# Side-chain replacements in a minibinder against competence damage-inducible protein A

The starting design was a 65-residue minibinder modelled against an exposed strand of competence damage-inducible protein A from Blautia. Every structure and binding outcome described here was computed, not measured.

Target sequence: MASEKEASEESALEETALEETVVGLLKKKKMTLSLAESCTGGAVAADIVNVPGASEVFMCGYVTYTNRAKRKCLGVKKSTLKKEGAVSAKCAGQMAKGGAKAAKTDVCLSVTGLAGPGGGTEETPVGTVFMGCYCAGKTTVREFHFEGDRKSIRDQAVEQALTFICDRLRKYDR

Starting design: MRDRRGRPRGRLLFIEIDINDPNDDLQITLGETDPSSLSPETEARVRAQFARLLAENERARRARQ

Backbone model:
Amino acid sequence: MASEKEASEESALEETALEETVVGLLKKKKMTLSLAESCTGGAVAADIVNVPGASEVFMCGYVTYTNRAKRKCLGVKKSTLKKEGAVSAKCAGQMAKGGAKAAKTDVCLSVTGLAGPGGGTEETPVGTVFMGCYCAGKTTVREFHFEGDRKSIRDQAVEQALTFICDRLRKYDR
Amino acid sequence: MRDRRGRPRGRLLFIEIDINDPNDDLQITLGETDPSSLSPETEARVRAQFARLLAENERARRARQ
């Protein structure tokens, strides 16, 4: 009884999940979405497809786990990968723009980063994640520095990816 | 706003960059989604990175004028 009451209060505070908001906004604005994931491994797409009716607005998810896949599937420039690396603002932006072009969608959200436990450097520590959001001709990038273990970093990245999409859609007037 | 466990949704510091400017005149802002959720070390790193990017952008802007 006590745990059900606490769960009921928590559920009421979270009645509209982020992925439901994303799908709802896309439907309202008559826009389509694609995703270009790397470190999240498809987890953003998994949340989106849990929403009934997501197929009306969600067109394609790319999981471009290697630099070659980023180049071939999303058109990320070889020079960007060489000079900046895959975990960079420029790469995230190119992934988002390339995903929107490849899937022919109005919106594409990209995620590239270091979930750990290894692979970090002083300059790019574990928990560094870049996200690009292409929306109707404009590309914006967010740089995050998440804390925690691999699972927690990926979970935070998924939450912030969905938040980023919502933020861009809410600012879009046309 | 609350997270999925009913705890207050904090603000996480992040750096936002608009990369569409044809002159590479970036709009760089510091955004928040989790207030004070980062360790002091990580917060300092984010703020230092933000300051560095602002300085680089200002130098680039002045060079184009």

The binder's first strand and the following loop paired with the target through backbone hydrogen bonds, from Ile15, Ile17 and Ile19 to target Glu143, Val141 and Thr139, respectively. Binder Leu12 and Phe14 covered target Phe144 and its neighbours, while binder Glu16 formed a salt bridge with target Arg142. Further along, binder Ser39 and Thr42 hydrogen-bonded to target Glu147.

Each variant was made from, and compared with, the best design so far, called the baseline.

## 1. I19L + R45F

The replacements I19L + R45F were predicted to stabilize the complex. Binder Leu19 kept its backbone bond and packed against target Thr139 as well as Val141. In the binder's helix, Phe45 reached target His145 in addition to Pro125, and both rings plausibly suit an aromatic neighbour. The pose also shifted, giving the binder's N-terminal arginines new salt bridges, so no single cause could be isolated. Both replacements entered the baseline.

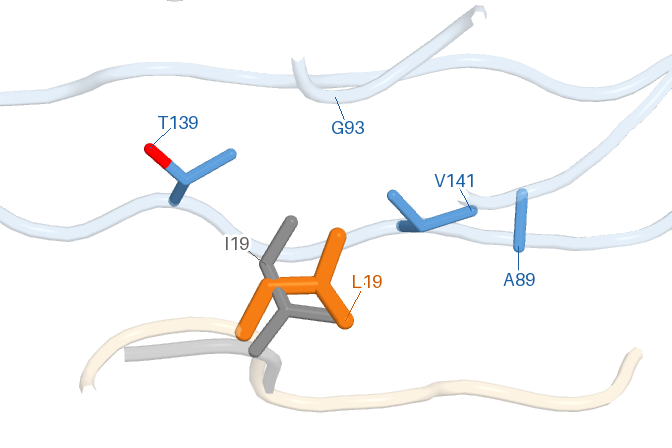
I19L beside target Ala89, Gly93, Thr139 and Val141, with the old side chain gray, the new one orange and target residues blue. Throughout, dashed lines are the polar contacts of just the one model drawn; the text follows the consensus of the predictions, so the two can differ.

## 2. S36V + S37V

With S36V + S37V, predicted binding was weaker. In this binder loop, Ser36 had lacked a steady partner, whereas Val36 rested on target Gln156; position 37 still only grazed target Glu147. The newly acquired N-terminal salt bridges disappeared, although the contacts did not establish a cause. The baseline was retained.

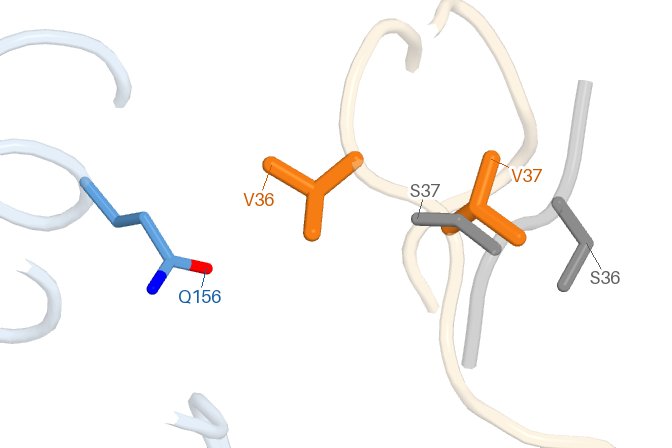
S36V + S37V with target Gln156.

## 3. E16F + F45L

E16F + F45L gave a far poorer predicted binder and was discarded. No reliable placement on the target emerged. Phenylalanine at binder position 16 could not replace glutamate's salt bridge to target Arg142, and Leu45 lacked the ring that had met target Pro125 and His145. Either loss may have mattered.

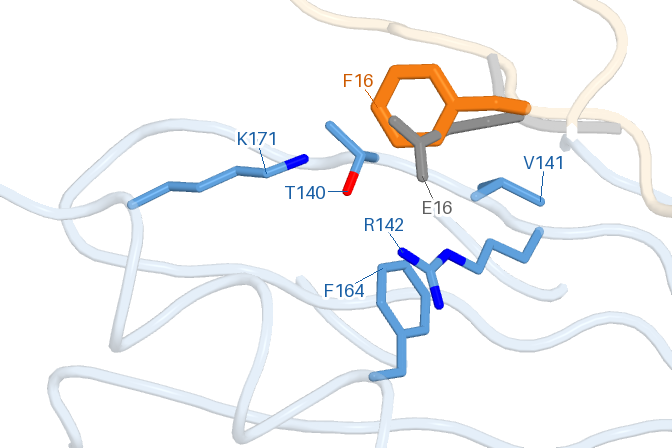
E16F among target Thr140, Val141, Arg142, Phe164 and Lys171.

## 4. E16P + Q49R

The pair E16P + Q49R was predicted to destabilize the complex greatly, and was rejected. Its pose was uncertain. Binder Pro16 again removed the charge facing target Arg142, and proline, lacking an amide hydrogen, generally disrupts strands. Binder Gln49 had hydrogen-bonded to target Glu143; whether arginine could take over remained unknown.

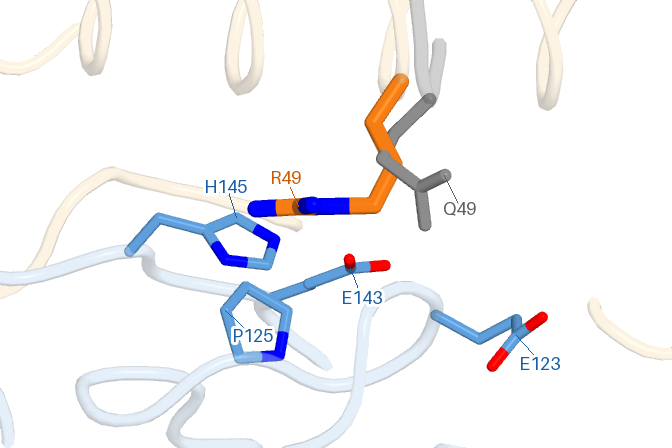
Q49R laid onto the baseline pose, near target Glu123, Pro125, Glu143 and His145.

## 5. F14V + I15F + L38R

F14V + I15F + L38R was far inferior by the score, so the baseline stood. Without a dependable pose, only the old contacts offered clues. Binder Val14 would cover less of target Arg142 and Phe144 than phenylalanine had, and binder Phe15 might crowd target Glu143. Binder Leu38 had made only glancing contact.

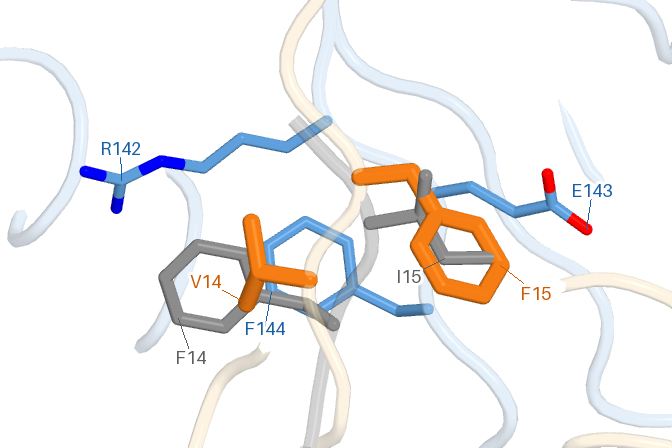
F14V + I15F opposite target Arg142, Glu143 and Phe144.

## 6. D3T + I15M + L38K

Predicted binding was much weaker for D3T + I15M + L38K, which was set aside. The binder could not be placed with confidence. Its Thr3 removed a negative charge near target Glu159, which should be favorable, while its Lys38 added a charge at the interface margin. Binder Met15 gave up isoleucine's strand-favoring branched shape against target Glu143, a possible but unisolated cause.

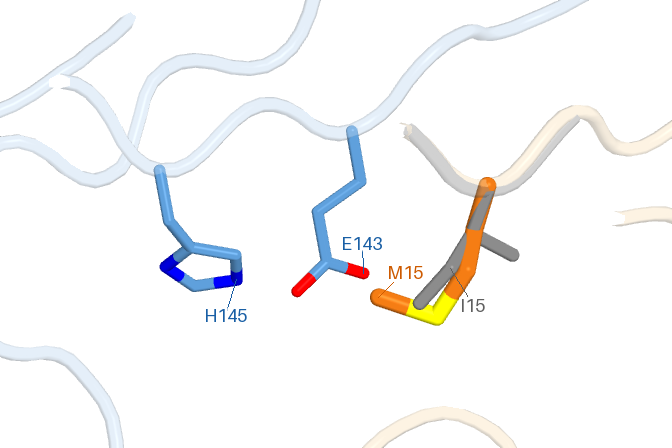
I15M beside target Glu143 and His145.

## 7. R5Y + F14Y + D18H

The combination R5Y + F14Y + D18H made a poorer predicted binder and was not kept. Binder Tyr14 preserved the ring's packing and hydrogen-bonded to target Arg142, and binder His18 bonded to target Thr140. However, binder position 5 exchanged salt bridges with target Glu19 and Asp47 for packing on Asp155. Losing a positive charge near this acidic surface may have outweighed the gains.

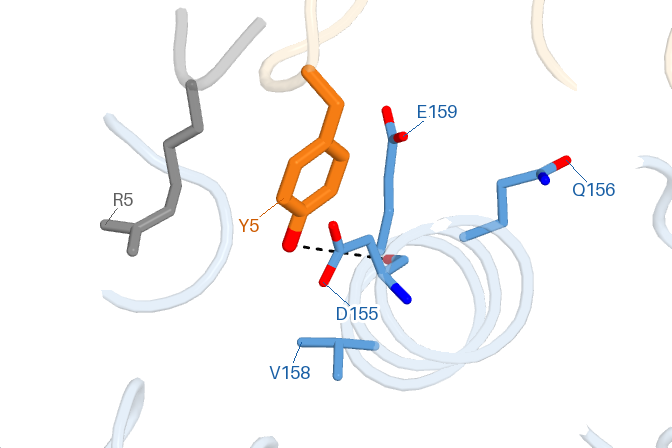
R5Y near target Asp155, Gln156, Val158 and Glu159, with the old binder laid onto the new pose.

## 8. L12F + F14E

L12F + F14E was inferior by the score and was dropped. The pose shifted, and binder position 12 moved from target Phe146 and Gln160 to Phe144. Binder Glu14 formed a salt bridge with target Arg142 but no longer covered Phe144. Meanwhile, binder Glu16 lost its own bridge to that arginine, and binder Leu19 lost its backbone bond. The new charge pair apparently displaced an existing one.

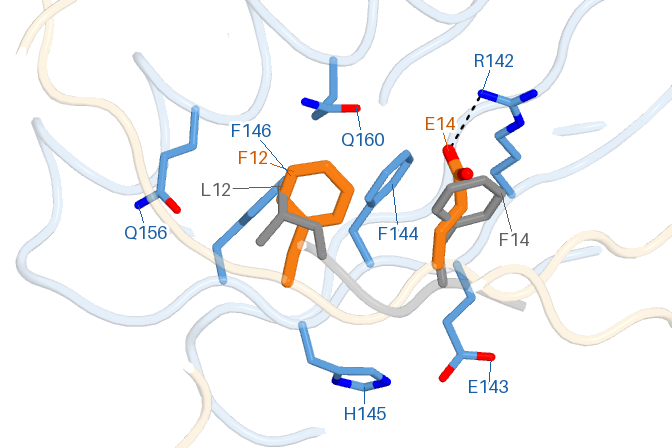
L12F + F14E with target Arg142 through Phe146, Gln156 and Gln160.

## 9. Q27T + P35G + S37V

Q27T + P35G + S37V produced much stronger predicted binding and became the baseline. Direct contacts explained little: binder Thr27 had no steady partner, and Gly35 and Val37 merely brushed the target. Elsewhere, the backbone of binder Asp34 gained a hydrogen bond to target Gln160, and binder Arg5 paired with target Asp155. Exchanging rigid proline for glycine may have let the loop settle, although this was not tested alone. The salt bridges gained in variant 1 were lost, suggesting that they were dispensable.

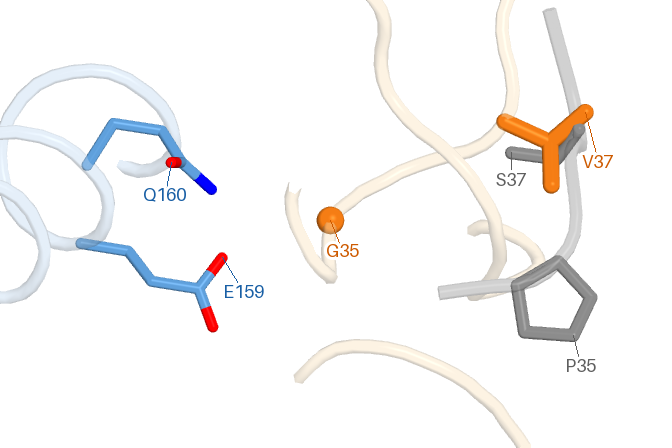
P35G + S37V near target Glu159 and Gln160, with the old binder laid onto the new pose.

## 10. I15Q + S39K

A large destabilization of the complex was predicted for I15Q + S39K, and neither replacement was kept. No trustworthy pose was found. Polar Gln15 replaced the binder isoleucine lying against target Glu143. Binder Lys39 offered a charge complementary to target Glu147 but removed the hydroxyl bonded to it, so geometry may matter more than charge there.

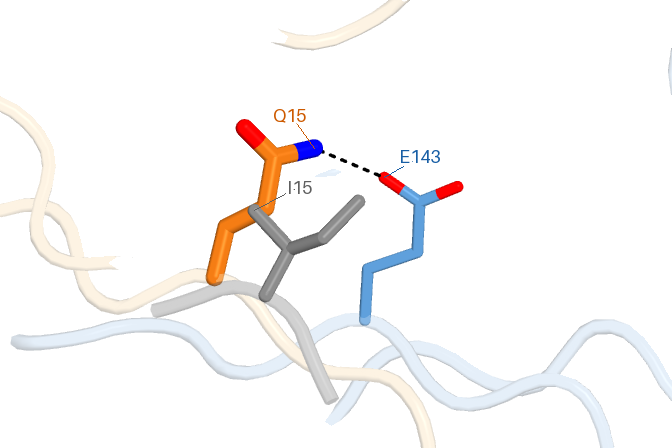
I15Q opposite target Glu143.

## 11. I17M + D34L + F45Y

I17M + D34L + F45Y left predicted binding essentially unchanged. Binder Met17 and Leu34 preserved their backbone hydrogen bonds, and the methionine reached target Ala89. Binder Tyr45 stayed on target Pro125 and His145 while bonding to the backbone of Glu122. These extra contacts brought no net advantage, and the baseline remained.

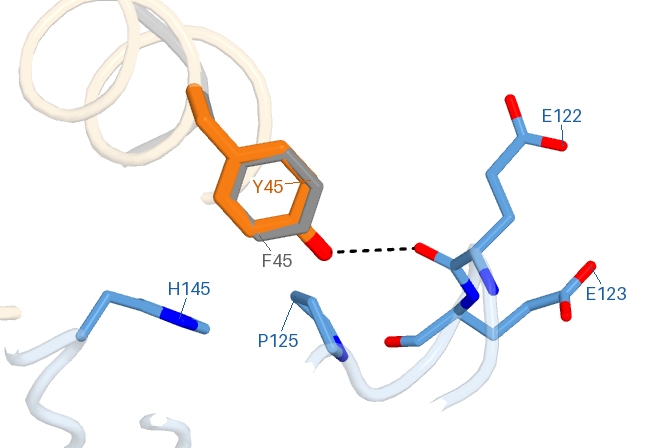
F45Y among target Glu122, Glu123, Pro125 and His145.

## 12. F14Y + L19H

By the score, F14Y + L19H was about level with the baseline, which was retained. Binder Tyr14 again added a hydrogen bond to target Arg142. Binder His19 lost leucine's packing and its backbone bond to target Thr139. The effects may have cancelled, or both may have been small.

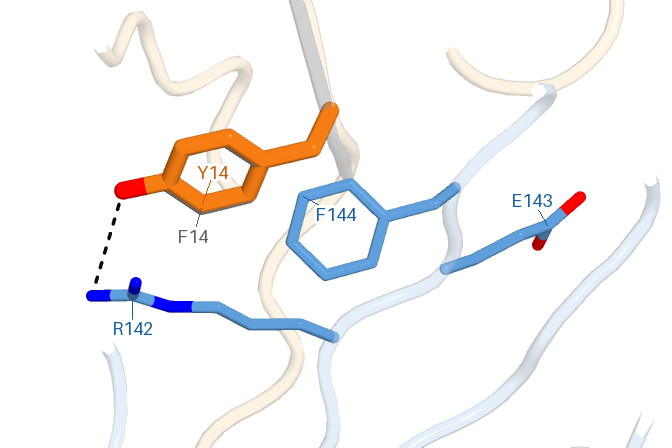
F14Y against target Arg142, Glu143 and Phe144.

## 13. G35Y + S36N + Q49F

The variant G35Y + S36N + Q49F was a much poorer predicted binder and was rejected. Binder Tyr35 lay against target Asp155, Gln156 and Glu159, while binder Asn36 lost serine's contact with Gln156. Binder Phe49 traded a hydrogen bond to target Glu143 for packing on Pro125 and His145. The pose shifted, breaking the links from binder Arg5 and Asp34 to target Asp155 and Gln160. The added bulk may have displaced the loop.

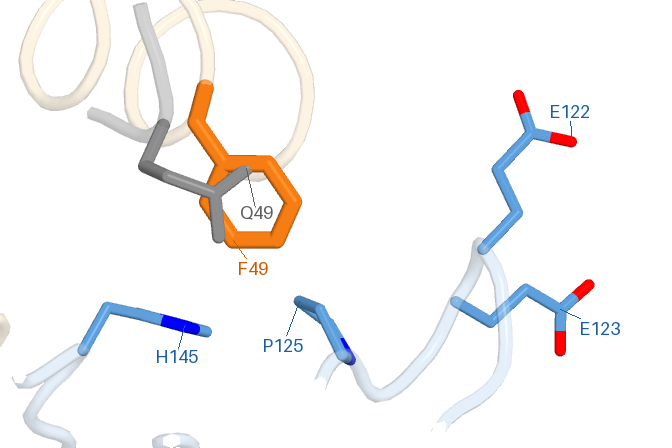
Q49F near target Glu122, Glu123, Pro125 and His145, with the old binder laid onto the new pose.

## 14. R7E + F14L + S39E

R7E + F14L + S39E weakened predicted binding severely, leaving the baseline in place. The bound arrangement was unresolved. Binder Glu39 would put a negative charge beside target Glu147, as might the reversal of binder Arg7. Binder Leu14 also removed the aromatic ring from target Arg142 and Phe144.

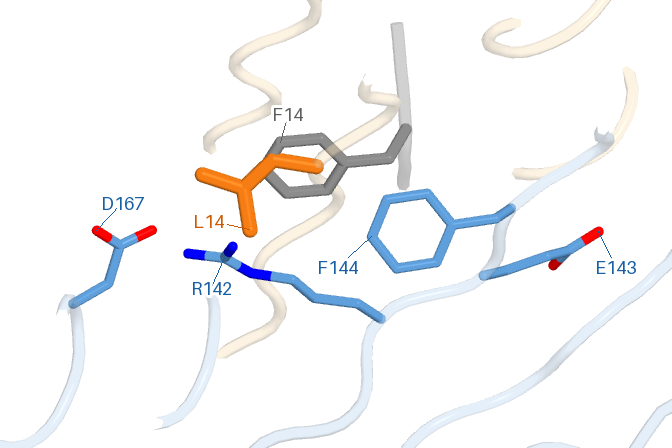
F14L laid onto the baseline pose, with target Arg142, Glu143, Phe144 and Asp167.

## 15. D34L + S36V

D34L + S36V was predicted neither to stabilize nor to destabilize the complex appreciably, and was not adopted. Binder Leu34 still bonded to target Gln160 through its backbone, which may explain the tolerance for a different side chain. Binder Val36 contacted target Gln156 as serine had.

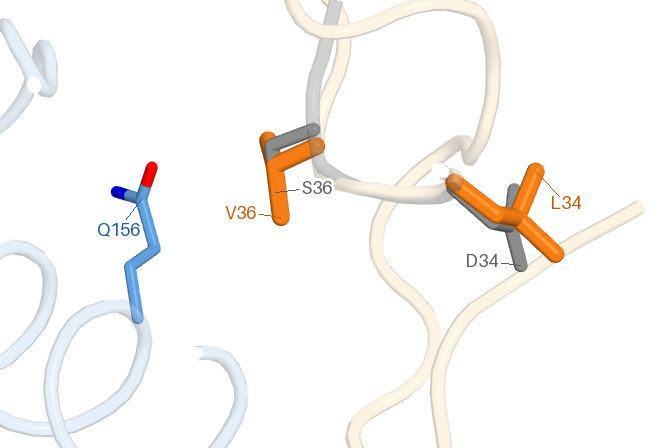
D34L + S36V with target Gln156.

## 16. I17L + S36F

The replacements I17L + S36F were far inferior by the score and were discarded. Local contacts gave little explanation, since binder Leu17 kept its backbone bond to target Val141 and binder Phe36 still met target Gln156. Elsewhere, binder Arg5 lost its bridge to target Asp155, and binder Leu38 its packing on target Glu147. The large ring may have disturbed the loop, but a cost from Leu17 could not be excluded.

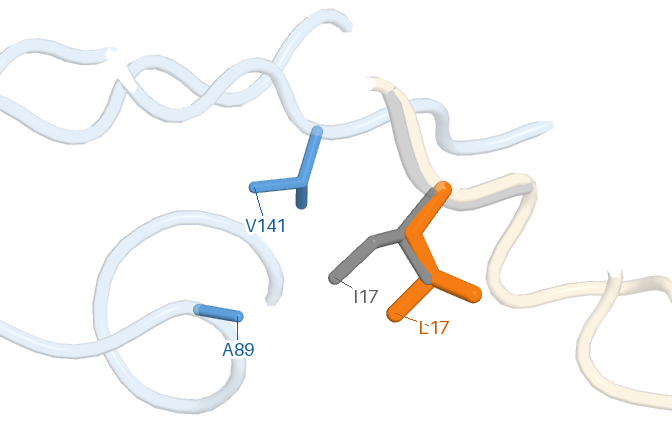
I17L beside target Ala89 and Val141.

## 17. I15K + E16I + S39Y

Predicted binding was far weaker with I15K + E16I + S39Y, and the baseline stood. The model offered no credible pose. Together, the replacements removed the binder's isoleucine against target Glu143, its carboxylate facing Arg142 and its small serine at Glu147; their separate costs were unknown.

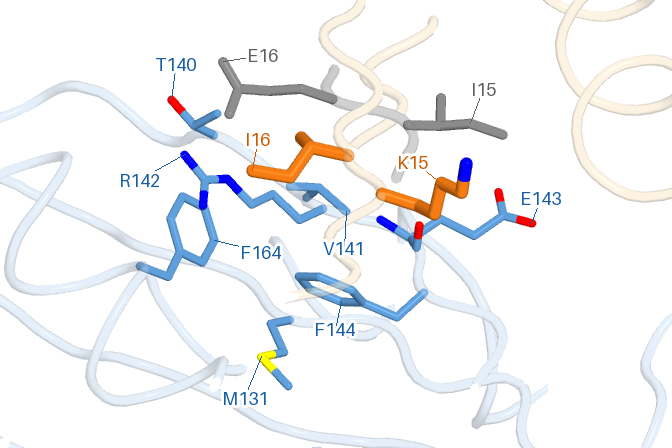
I15K + E16I laid onto the baseline pose, with target Met131, Thr140 through Phe144, and Phe164.

## The best design and what the target favors

Variant 9 was the best overall, carrying I19L + Q27T + P35G + S37V + R45F. Its interface was modelled with confidence, and its predicted binding was far stronger than that of the starting design.

Final sequence: MRDRRGRPRGRLLFIEIDLNDPNDDLTITLGETDGSVLSPETEAFVRAQFARLLAENERARRARQ

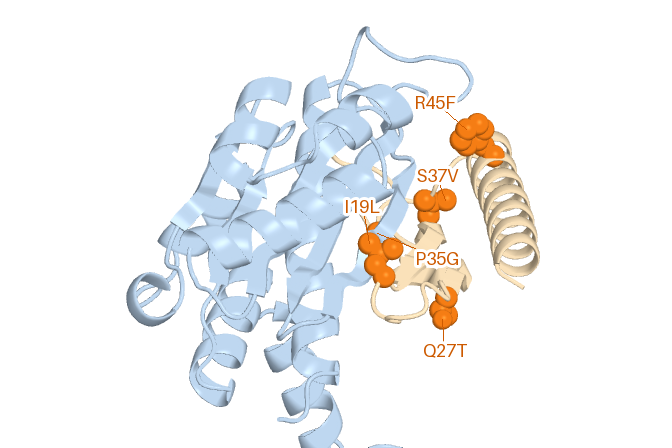
The final complex, with the target pale blue, the binder pale orange and side chains differing from the start as orange spheres.

The predictions favor a binder that pairs its backbone with target Thr139 through Glu143. On the binder, they favor leucine at 12 and an aromatic ring at 14 over target Phe144, isoleucine at 15, and glutamate at 16 facing target Arg142. The best design also presents the small hydroxyl side chains of Ser39 and Thr42 to target Glu147, an aromatic residue at 45 to target Pro125 and His145, and Arg5 to the target's acidic surface. Its loop appears best served by glycine at 35 and a small residue at 36.

The predictions argue against bulky rings at binder positions 35 and 36, and against replacing Ile15, Glu16 or Ser39. Every variant that altered one of those three lost a reliable pose, although each carried other replacements too. Additional contacts were not enough to improve predicted binding, so preserving the strand pairing and its polar anchors should come first.